Scientist: The binder covers a mostly helical surface of DNA gyrase subunit A from Microbacterium terrae, where isoleucines and alanines lie among charged and polar side chains. It is a minibinder of 88 residues.

The target sequence, which may be a single domain, is: MHERYVRGMDGRENALARRHIISAMLYAAEHQDELLRACATVEGDIASANAAIRKAFDVDVIQADAILTMQVRRFTPEAIQQLRVELSDVEAVLSP

The starting design is: SNESSEERIERVIIERIRAIIEALKKGNFNPPIFIVDPNGEIAEEEKPESPEELFYWLYLQKMLHPDNPEIVRLADEAMEILNELKAQ

A model of the two together, with the target as the first chain:
Amino acid sequence: MHERYVRGMDGRENALARRHIISAMLYAAEHQDELLRACATVEGDIASANAAIRKAFDVDVIQADAILTMQVRRFTPEAIQQLRVELSDVEAVLSP
Amino acid sequence: SNESSEERIERVIIERIRAIIEALKKGNFNPPIFIVDPNGEIAEEEKPESPEELFYWLYLQKMLHPDNPEIVRLADEAMEILNELKAQ
């Protein structure tokens, strides 16, 4: 009972969280000009940058933090493709 | 000390997740989360609006620090506590 419960709950909840974060990261990585423009408007600290990203991309605070924390190496075509693969994998797990 | 900014960030995250676990065990489902700047300093603390926001923040720490086994373990522990509470 406990083993079944943990497996089922962890799998779906983890997949939902993964999809939530990866989809925002992928969108930002695919819209680099928009990301740079939003960042250029920031006149303050990282919290102000988070607010600007939330507004520009219509995302939540966690998604904006993920976008702002992405390292430049994540913008290469190969890294973007890895995000696409990760999103596809999580969508398959979540499919009915 | 020769602690890098990344090592400092990870230490702060570990300390915070441990505090989150203690808060969850005491029935506090909205302990603060934080935004960390590149130098390892806390830029902002926010109370999550829901247990799902806390769950997503914990999952994000695993994604950002996959090579830190203590972060992964502690985040998984906190996420399991949240899942148990939501199942009730």
């Amino acid at each position: 009972m406990h083993e079944r419960y943990v497996r089922g709950m962890d799998g779906r909840e983890n997949a939902l969280a993964r999809r939530h974060i990866i989809s925002a990261m992928l969108y930002a990585a695919e819209h680099q000009d928009e990301l740079l423009r939003a960042c250029a408007t920031v006149e303050g600290d990282i919290a102000s940058a988070n607010a600007a990203i939330r507004k520009a991309f219509d995302v939540d605070v966690i998604q904006a933090d993920a976008i702002l924390t992405m390292q430049v190496r994540r913008f290469t075509p190969e890294a973007i493709q890895q995000l696409r693969v990760e999103l596809s994998d999580v969508e398959a797990v979540l499919s009915p | 000390s020769n602690e890098s900014s990344e090592e400092r960030i990870e230490r702060v995250i570990i300390e915070r997740i441990r505090a989150i676990i203690e808060a969850l065990k005491k029935g506090n489902f909205n302990p603060p989360i934080f935004i960390v700047d590149p130098n390892g300093e806390i830029a902002e603390e926010e109370k999550p609006e829901s247990p799902e926001e806390l769950f997503y923040w914990l999952y994000l720490q695993k994604m950002l620090h996959p090579d830190n086994p203590e972060i992964v373990r502690l985040a998984d522990e906190a996420m399991e506590i949240l899942n148990e509470l939501k199942a009730q």

Colleague: Every structure and binding effect we discuss is a computational prediction, not a measurement. Each step mutates the best design so far, which we call the parent.

Scientist: Is the D37Y+Y56F+Y59D variant expected to bind the target worse?

Colleague: Yes, worse, so the parent stays. In the parent, loop residue D37 touches target I46. On helix 2, Y56 lies against target A17, H20 and I62, and Y59 against target N14, A17, R18 and I21. The variant has no reliable placement. Trading the ring at 59 for a short carboxylate could cost packing, but the mutations cannot be judged separately.

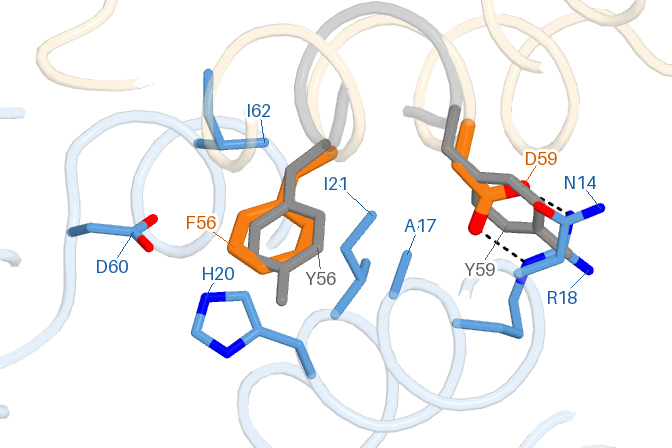
Y56F and Y59D near target A17, R18, H20 and I62, with old side chains gray, new ones orange and target residues blue. These views use one predicted model apiece and draw its polar contacts as dashes; the text follows the consensus of the predictions, so the two can differ.

Scientist: Assume E53Y is introduced. Is binding predicted to drop?

Colleague: No, it's predicted to rise, and this becomes the parent. On helix 2, the glutamate touches target I62, while the tyrosine covers both I62 and D60. It probably helps by adding a broad ring and removing a negative charge near the target's aspartate.

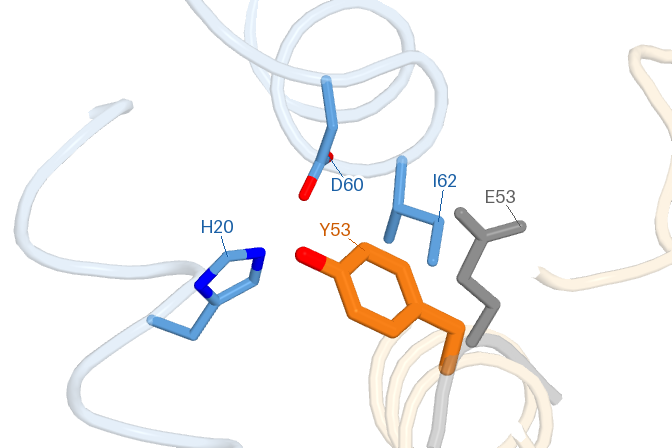
E53Y beside target H20, D60 and I62.

Scientist: Quick sanity check on Y53F: gain, loss, or wash?

Colleague: A predicted loss, so tyrosine stays. Phenylalanine still meets target D60 and I62, though other contacts shift, with binder I35 moving from target V61 to D65. Only the hydroxyl is removed, which suggests that a polar tip suits this spot, but no specific hydrogen bond explains it.

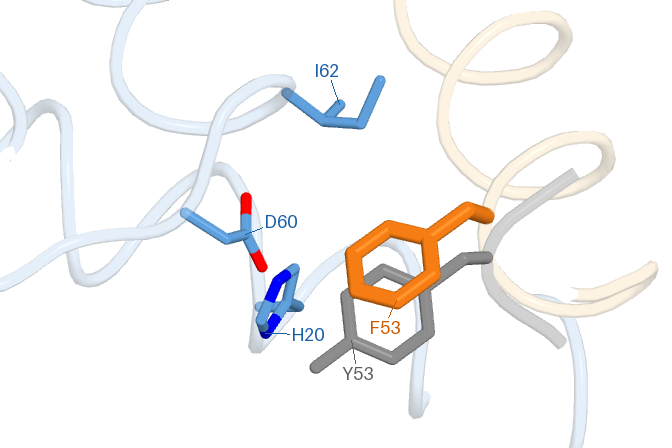
Y53F beside target H20, D60 and I62.

Scientist: If the binder carries Y59E+E80K+N83R, does binding get stronger?

Colleague: No, predicted binding stays about the same, and the parent is kept. E59 gives up the tyrosine's contact with target N14 but reaches I21 and forms a salt bridge with R18. On helix 3, R83 replaces a hydrogen bond to target D10 with a salt bridge and also engages E13 and N14. Binder position 80 has no lasting contact either way. The new charge pairs may offset the missing ring.

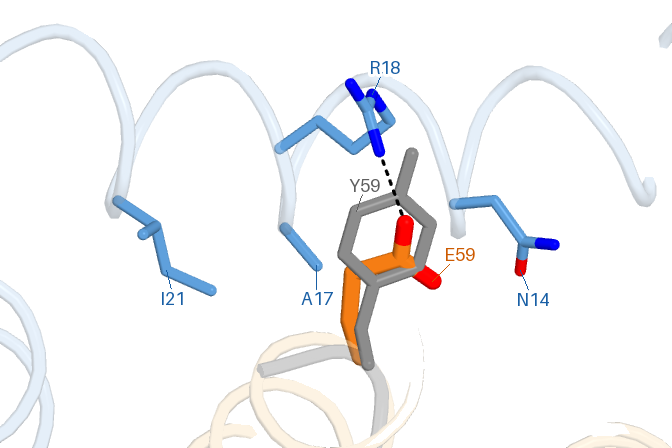
Y59E among target N14, A17, R18 and I21.

Scientist: Does E44Y+Y59K+L64F strengthen or weaken the complex?

Colleague: It greatly weakens the modelled complex and is dropped. In the parent, E44 on strand 2 pairs with target R54, Y59 rests on target R18, and L64 on helix 2 meets target T69. The variant cannot be placed with confidence. Lysine might repel that R18 and phenylalanine might crowd the interface, but neither effect is isolated.

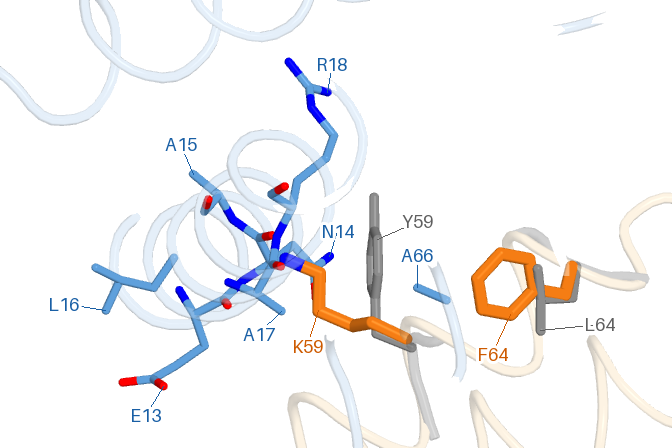
L64F and Y59K laid onto the parent's pose, near target N14, A17, R18 and A66.

Scientist: Tell me whether F55Y+L64V+K86L loses or gains affinity relative to the parent.

Colleague: It loses a lot of predicted affinity, so the parent stands. On helix 2, Y55 keeps target E13 and A17 but loses N14, and the shorter V64 only grazes target T69. On helix 3, L86 cannot make the lysine's salt bridge to target E13, and binder N83 loses its hydrogen bond to target D10. These losses plausibly add up.

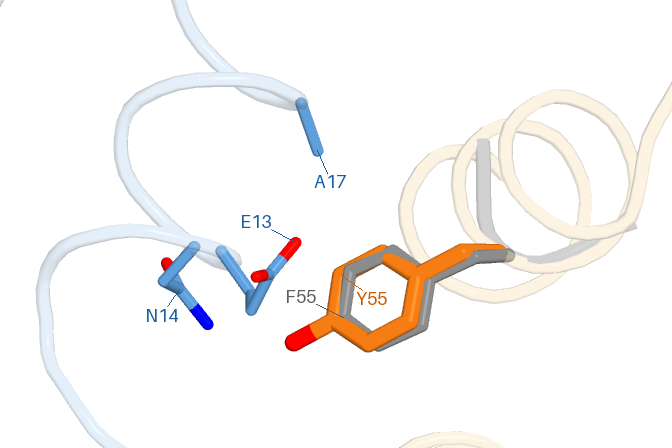
F55Y beside target E13, N14 and A17.

Scientist: Is I33M+V36E+Y53H going to bind worse?

Colleague: Yes, the prediction is worse, and it is set aside. On strand 1, M33 keeps the contact with target I62, while position 36 goes from brushing target I46 to brushing D65 and T69. H53 still meets target D60 and I62. Elsewhere, binder E44 loses its salt bridge and binder W57 leaves target I62, so poorer packing around that isoleucine may contribute.

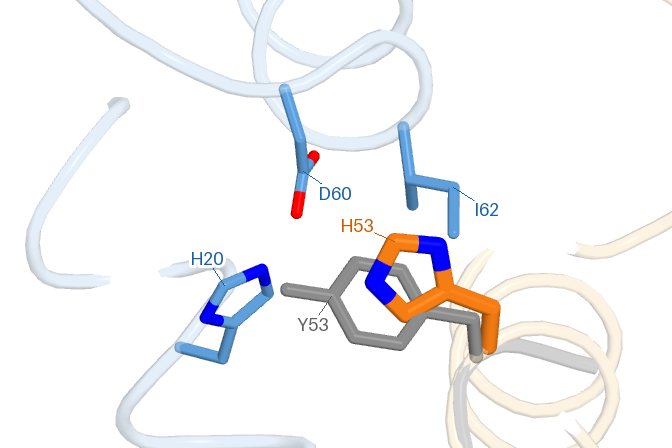
Y53H beside target H20, D60 and I62.

Scientist: Suppose the step is P38E+E44L+D76E. Is binding predicted to drop?

Colleague: No, it's predicted to rise, and all three mutations enter the parent. L44 exchanges the salt bridge to target R54 for light contact with A47, N50, R54 and V61. Binder loop position 38 loses a faint touch on target I46, and position 76 on helix 3 has no stable contact before or after. Binder I35 shifts from target V61 to D65. These contacts don't clearly explain the gain.

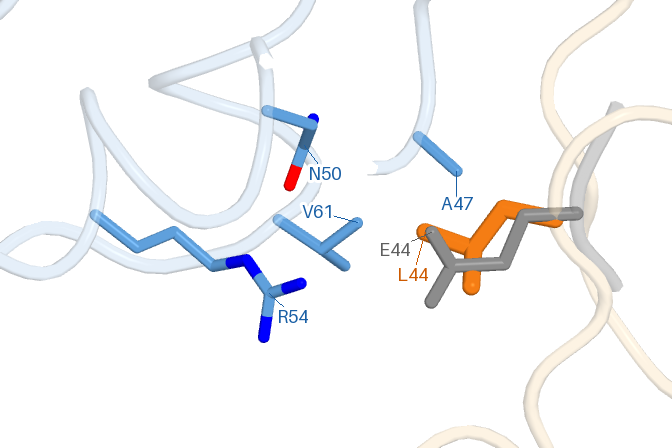
E44L near target A47, N50, R54 and V61.

Scientist: A quick check on Y56V: gain, loss, or wash?

Colleague: A large predicted loss, so Y56 stays. Valine keeps target A17 and I62 and picks up I21, but it no longer reaches H20. A short, branched side chain probably cannot replace a ring lying against that histidine, and valine is also a poor helix former.

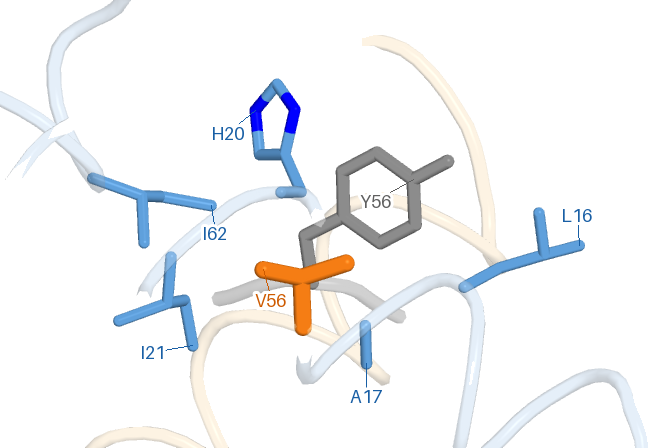
Y56V among target A17, H20, I21 and I62.

Scientist: If the binder carries N83R alone, does binding get stronger?

Colleague: No, it is expected to stay about level, and the parent is unchanged. N83 only skims target E13 here. Arginine forms a salt bridge with it, touches target D10 and hydrogen-bonds to N14. However, binder E80 now sits close to target D10, and that repulsion, or the cost of ordering a flexible arginine, may cancel the benefit.

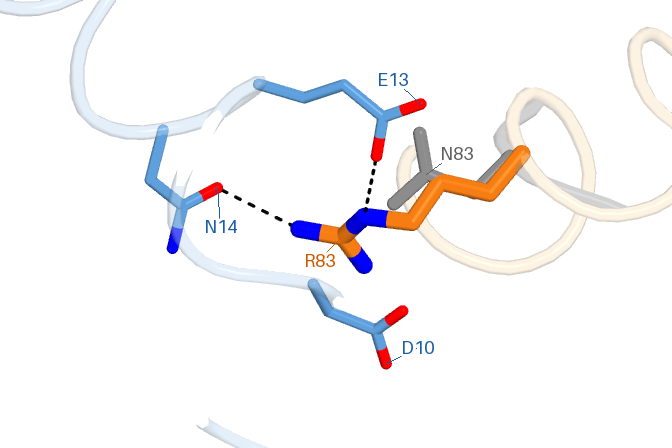
N83R near target D10, E13 and N14.

Scientist: Does Y53V strengthen or weaken the complex?

Colleague: It weakens it in the prediction and is not kept. Valine holds target I62 but loses the tyrosine's contact with D60, and binder I33 comes off target I62. A new salt bridge from binder E46 to target R54 apparently doesn't compensate. Position 53 seems to need reach as well as the hydroxyl.

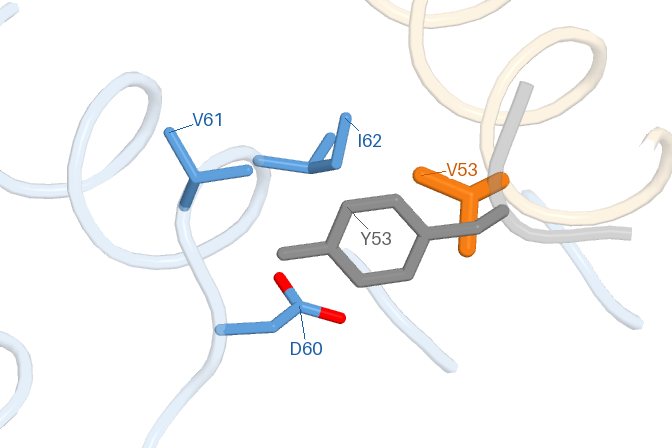
Y53V beside target D60, V61 and I62.

Scientist: Does I33S lose or gain affinity against the parent?

Colleague: It loses heavily in predicted affinity, so isoleucine remains. Binder I33 rests against target I62, whereas the serine variant has no dependable pose. A small polar group likely gives up that hydrophobic contact and may also support the strand less well.

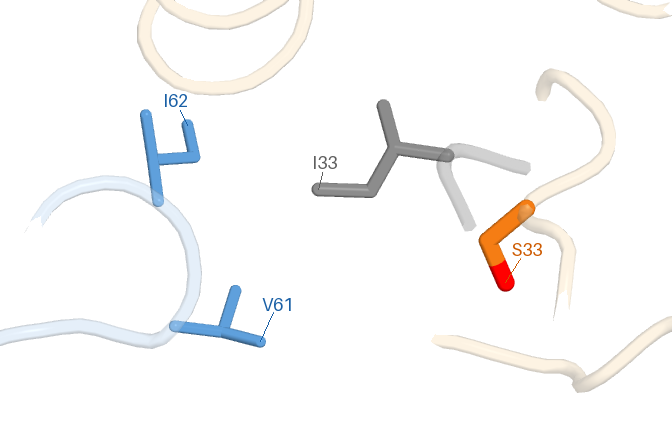
I33S laid onto the parent's pose, beside target V61 and I62.

Scientist: Is the Y56A variant going to bind worse?

Colleague: Yes, it is computed to be worse, and the parent stays. Alanine keeps target A17 but loses H20 and I62, and other contacts rearrange, including binder I33 leaving target I62. The penalty is milder than with valine, suggesting that both the missing ring and valine's branched shape matter.

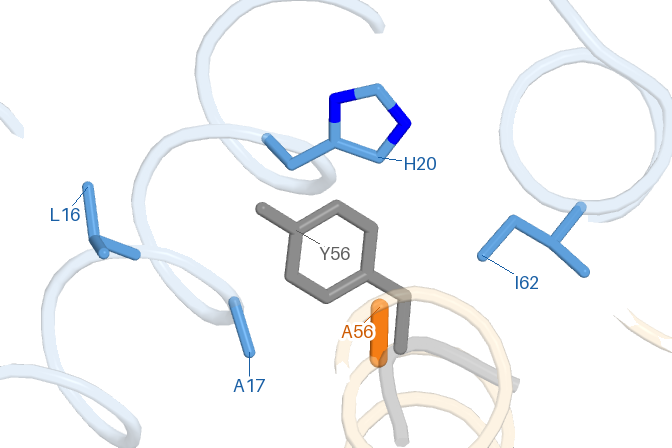
Y56A among target L16, A17, H20 and I62.

Scientist: Assume F55Y+Y59E+N83R goes in. Is binding predicted to drop?

Colleague: No, it's predicted to stay level, so nothing carries forward. Y55 keeps target E13 and A17 and adds a hydrogen bond to N14. R83 also bonds to target N14 and sits more firmly on E13. E59 swaps a hydrogen bond to target R18 for a salt bridge, and N14 contact for I21. New polar contacts must repay the cost of shedding water, which may be why they bring no net gain.

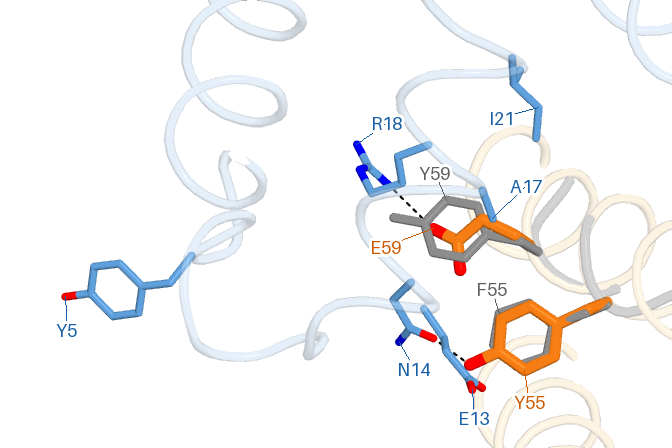
Y59E and F55Y near target E13, N14, A17, R18 and I21.

Scientist: And I33D: gain, loss, or wash?

Colleague: A large predicted loss, and it is discarded. The parent's isoleucine contacts target I62, but with aspartate no trustworthy arrangement emerges. A charge is costly to bury against a hydrocarbon side chain, so this step, like the serine, points to a need for hydrophobic packing.

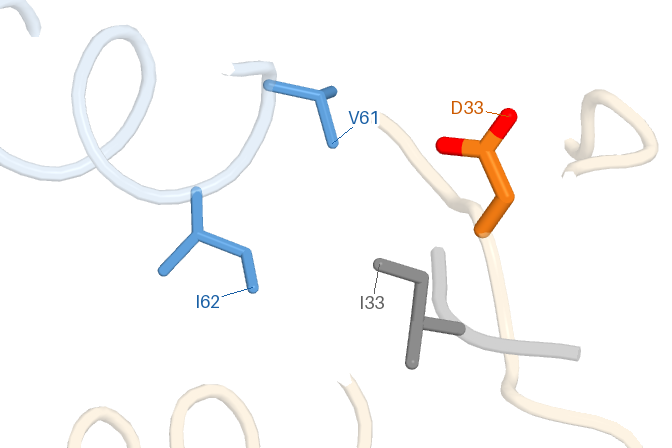
I33D laid onto the parent's pose, beside target V61 and I62.

Scientist: If the binder carries L60I, does binding get stronger?

Colleague: No, it is predicted to weaken sharply, so leucine stays. Binder L60 extends from helix 2 between target I21, I62, D65 and A66, while the variant's position is uncertain. Isoleucine has the same size but branches closer to the backbone, so this site probably selects for shape as well as hydrophobicity.

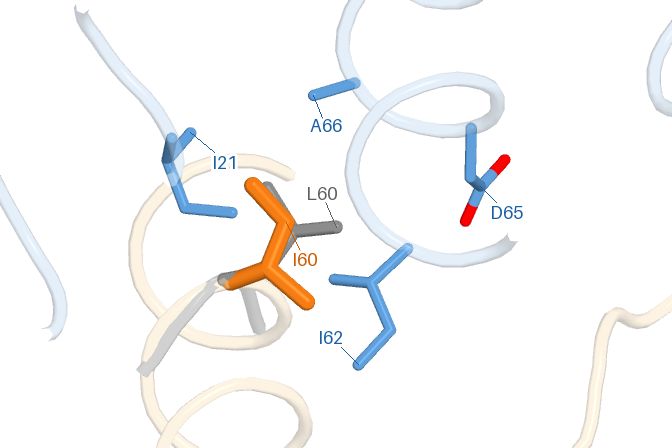
L60I among target I21, I62, D65 and A66.

Scientist: Does I35Y+Y56Q+L60S strengthen or weaken the complex?

Colleague: It weakens the predicted complex, and the parent holds. On strand 1, position 35 moves from target I46, N50 and D65 to V61, I62 and D65. Q56 exchanges target I62 for I21, and S60 keeps only target I21. The whole binder shifts, pulling its Y53 off target D60. Lost packing from the leucine may contribute, though the shift makes blame hard to assign.

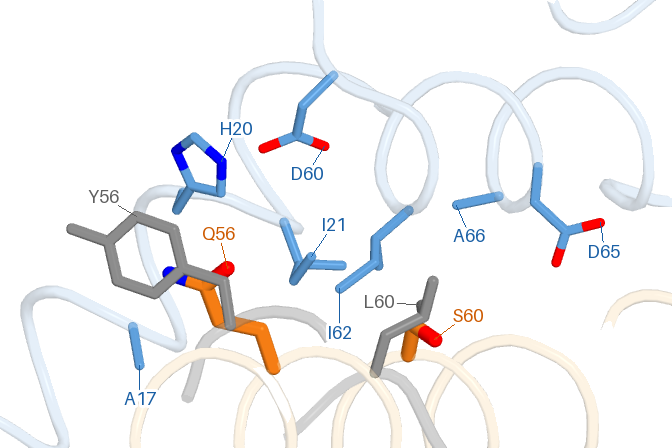
Y56Q and L60S near target H20, I21, I62, D65 and A66.

Scientist: Tell me whether F29K loses or gains affinity relative to the parent.

Colleague: It gains predicted affinity and becomes the parent. Neither side chain at this loop position makes a persistent target contact, so the interface doesn't explain the result. Lysine may simply suit a loop facing water better than phenylalanine does.

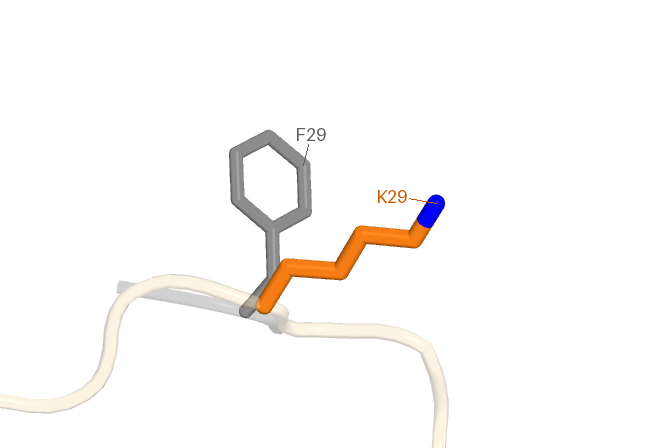
F29K, with no target residue close enough to be drawn.

Scientist: Which design is best overall?

Colleague: The one carrying F29K+P38E+E44L+E53Y+D76E. It is predicted to bind far better than the start, and its interface is modelled with confidence.

Its sequence is: SNESSEERIERVIIERIRAIIEALKKGNKNPPIFIVDENGEIALEEKPESPEYLFYWLYLQKMLHPDNPEIVRLAEEAMEILNELKAQ

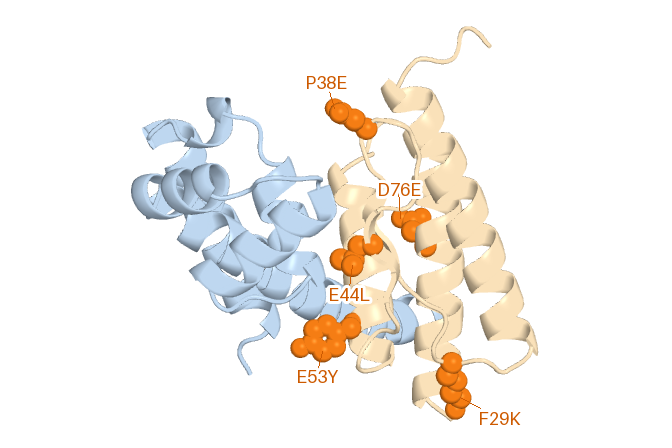
The whole final complex, with the target pale blue, the binder pale orange and side chains that differ from the start as orange spheres.

Scientist: What does this target want from a binder?

Colleague: The predictions favor close packing around target I62, supplied by binder I33, Y53, Y56, W57 and L60. Single mutations support a hydrophobic isoleucine at 33, tyrosine with its hydroxyl at 53, a large ring reaching target H20 at 56, and leucine's particular shape at 60.

Around that core, binder I35, F55, Y59, M63 and L64 extend the packing, while N83 and K86 meet the target's acidic D10 and E13. Binder position 59 tolerates glutamate opposite target R18, at least alongside N83R, but those extra polar contacts bring no predicted gain. Lysine at binder 29 is favored, as is P38E+E44L+D76E as a group.

The predictions argue against serine or aspartate at binder 33, smaller side chains at 53 or 56, and branching near the backbone at 56 or 60, even in a swap as mild as leucine to isoleucine.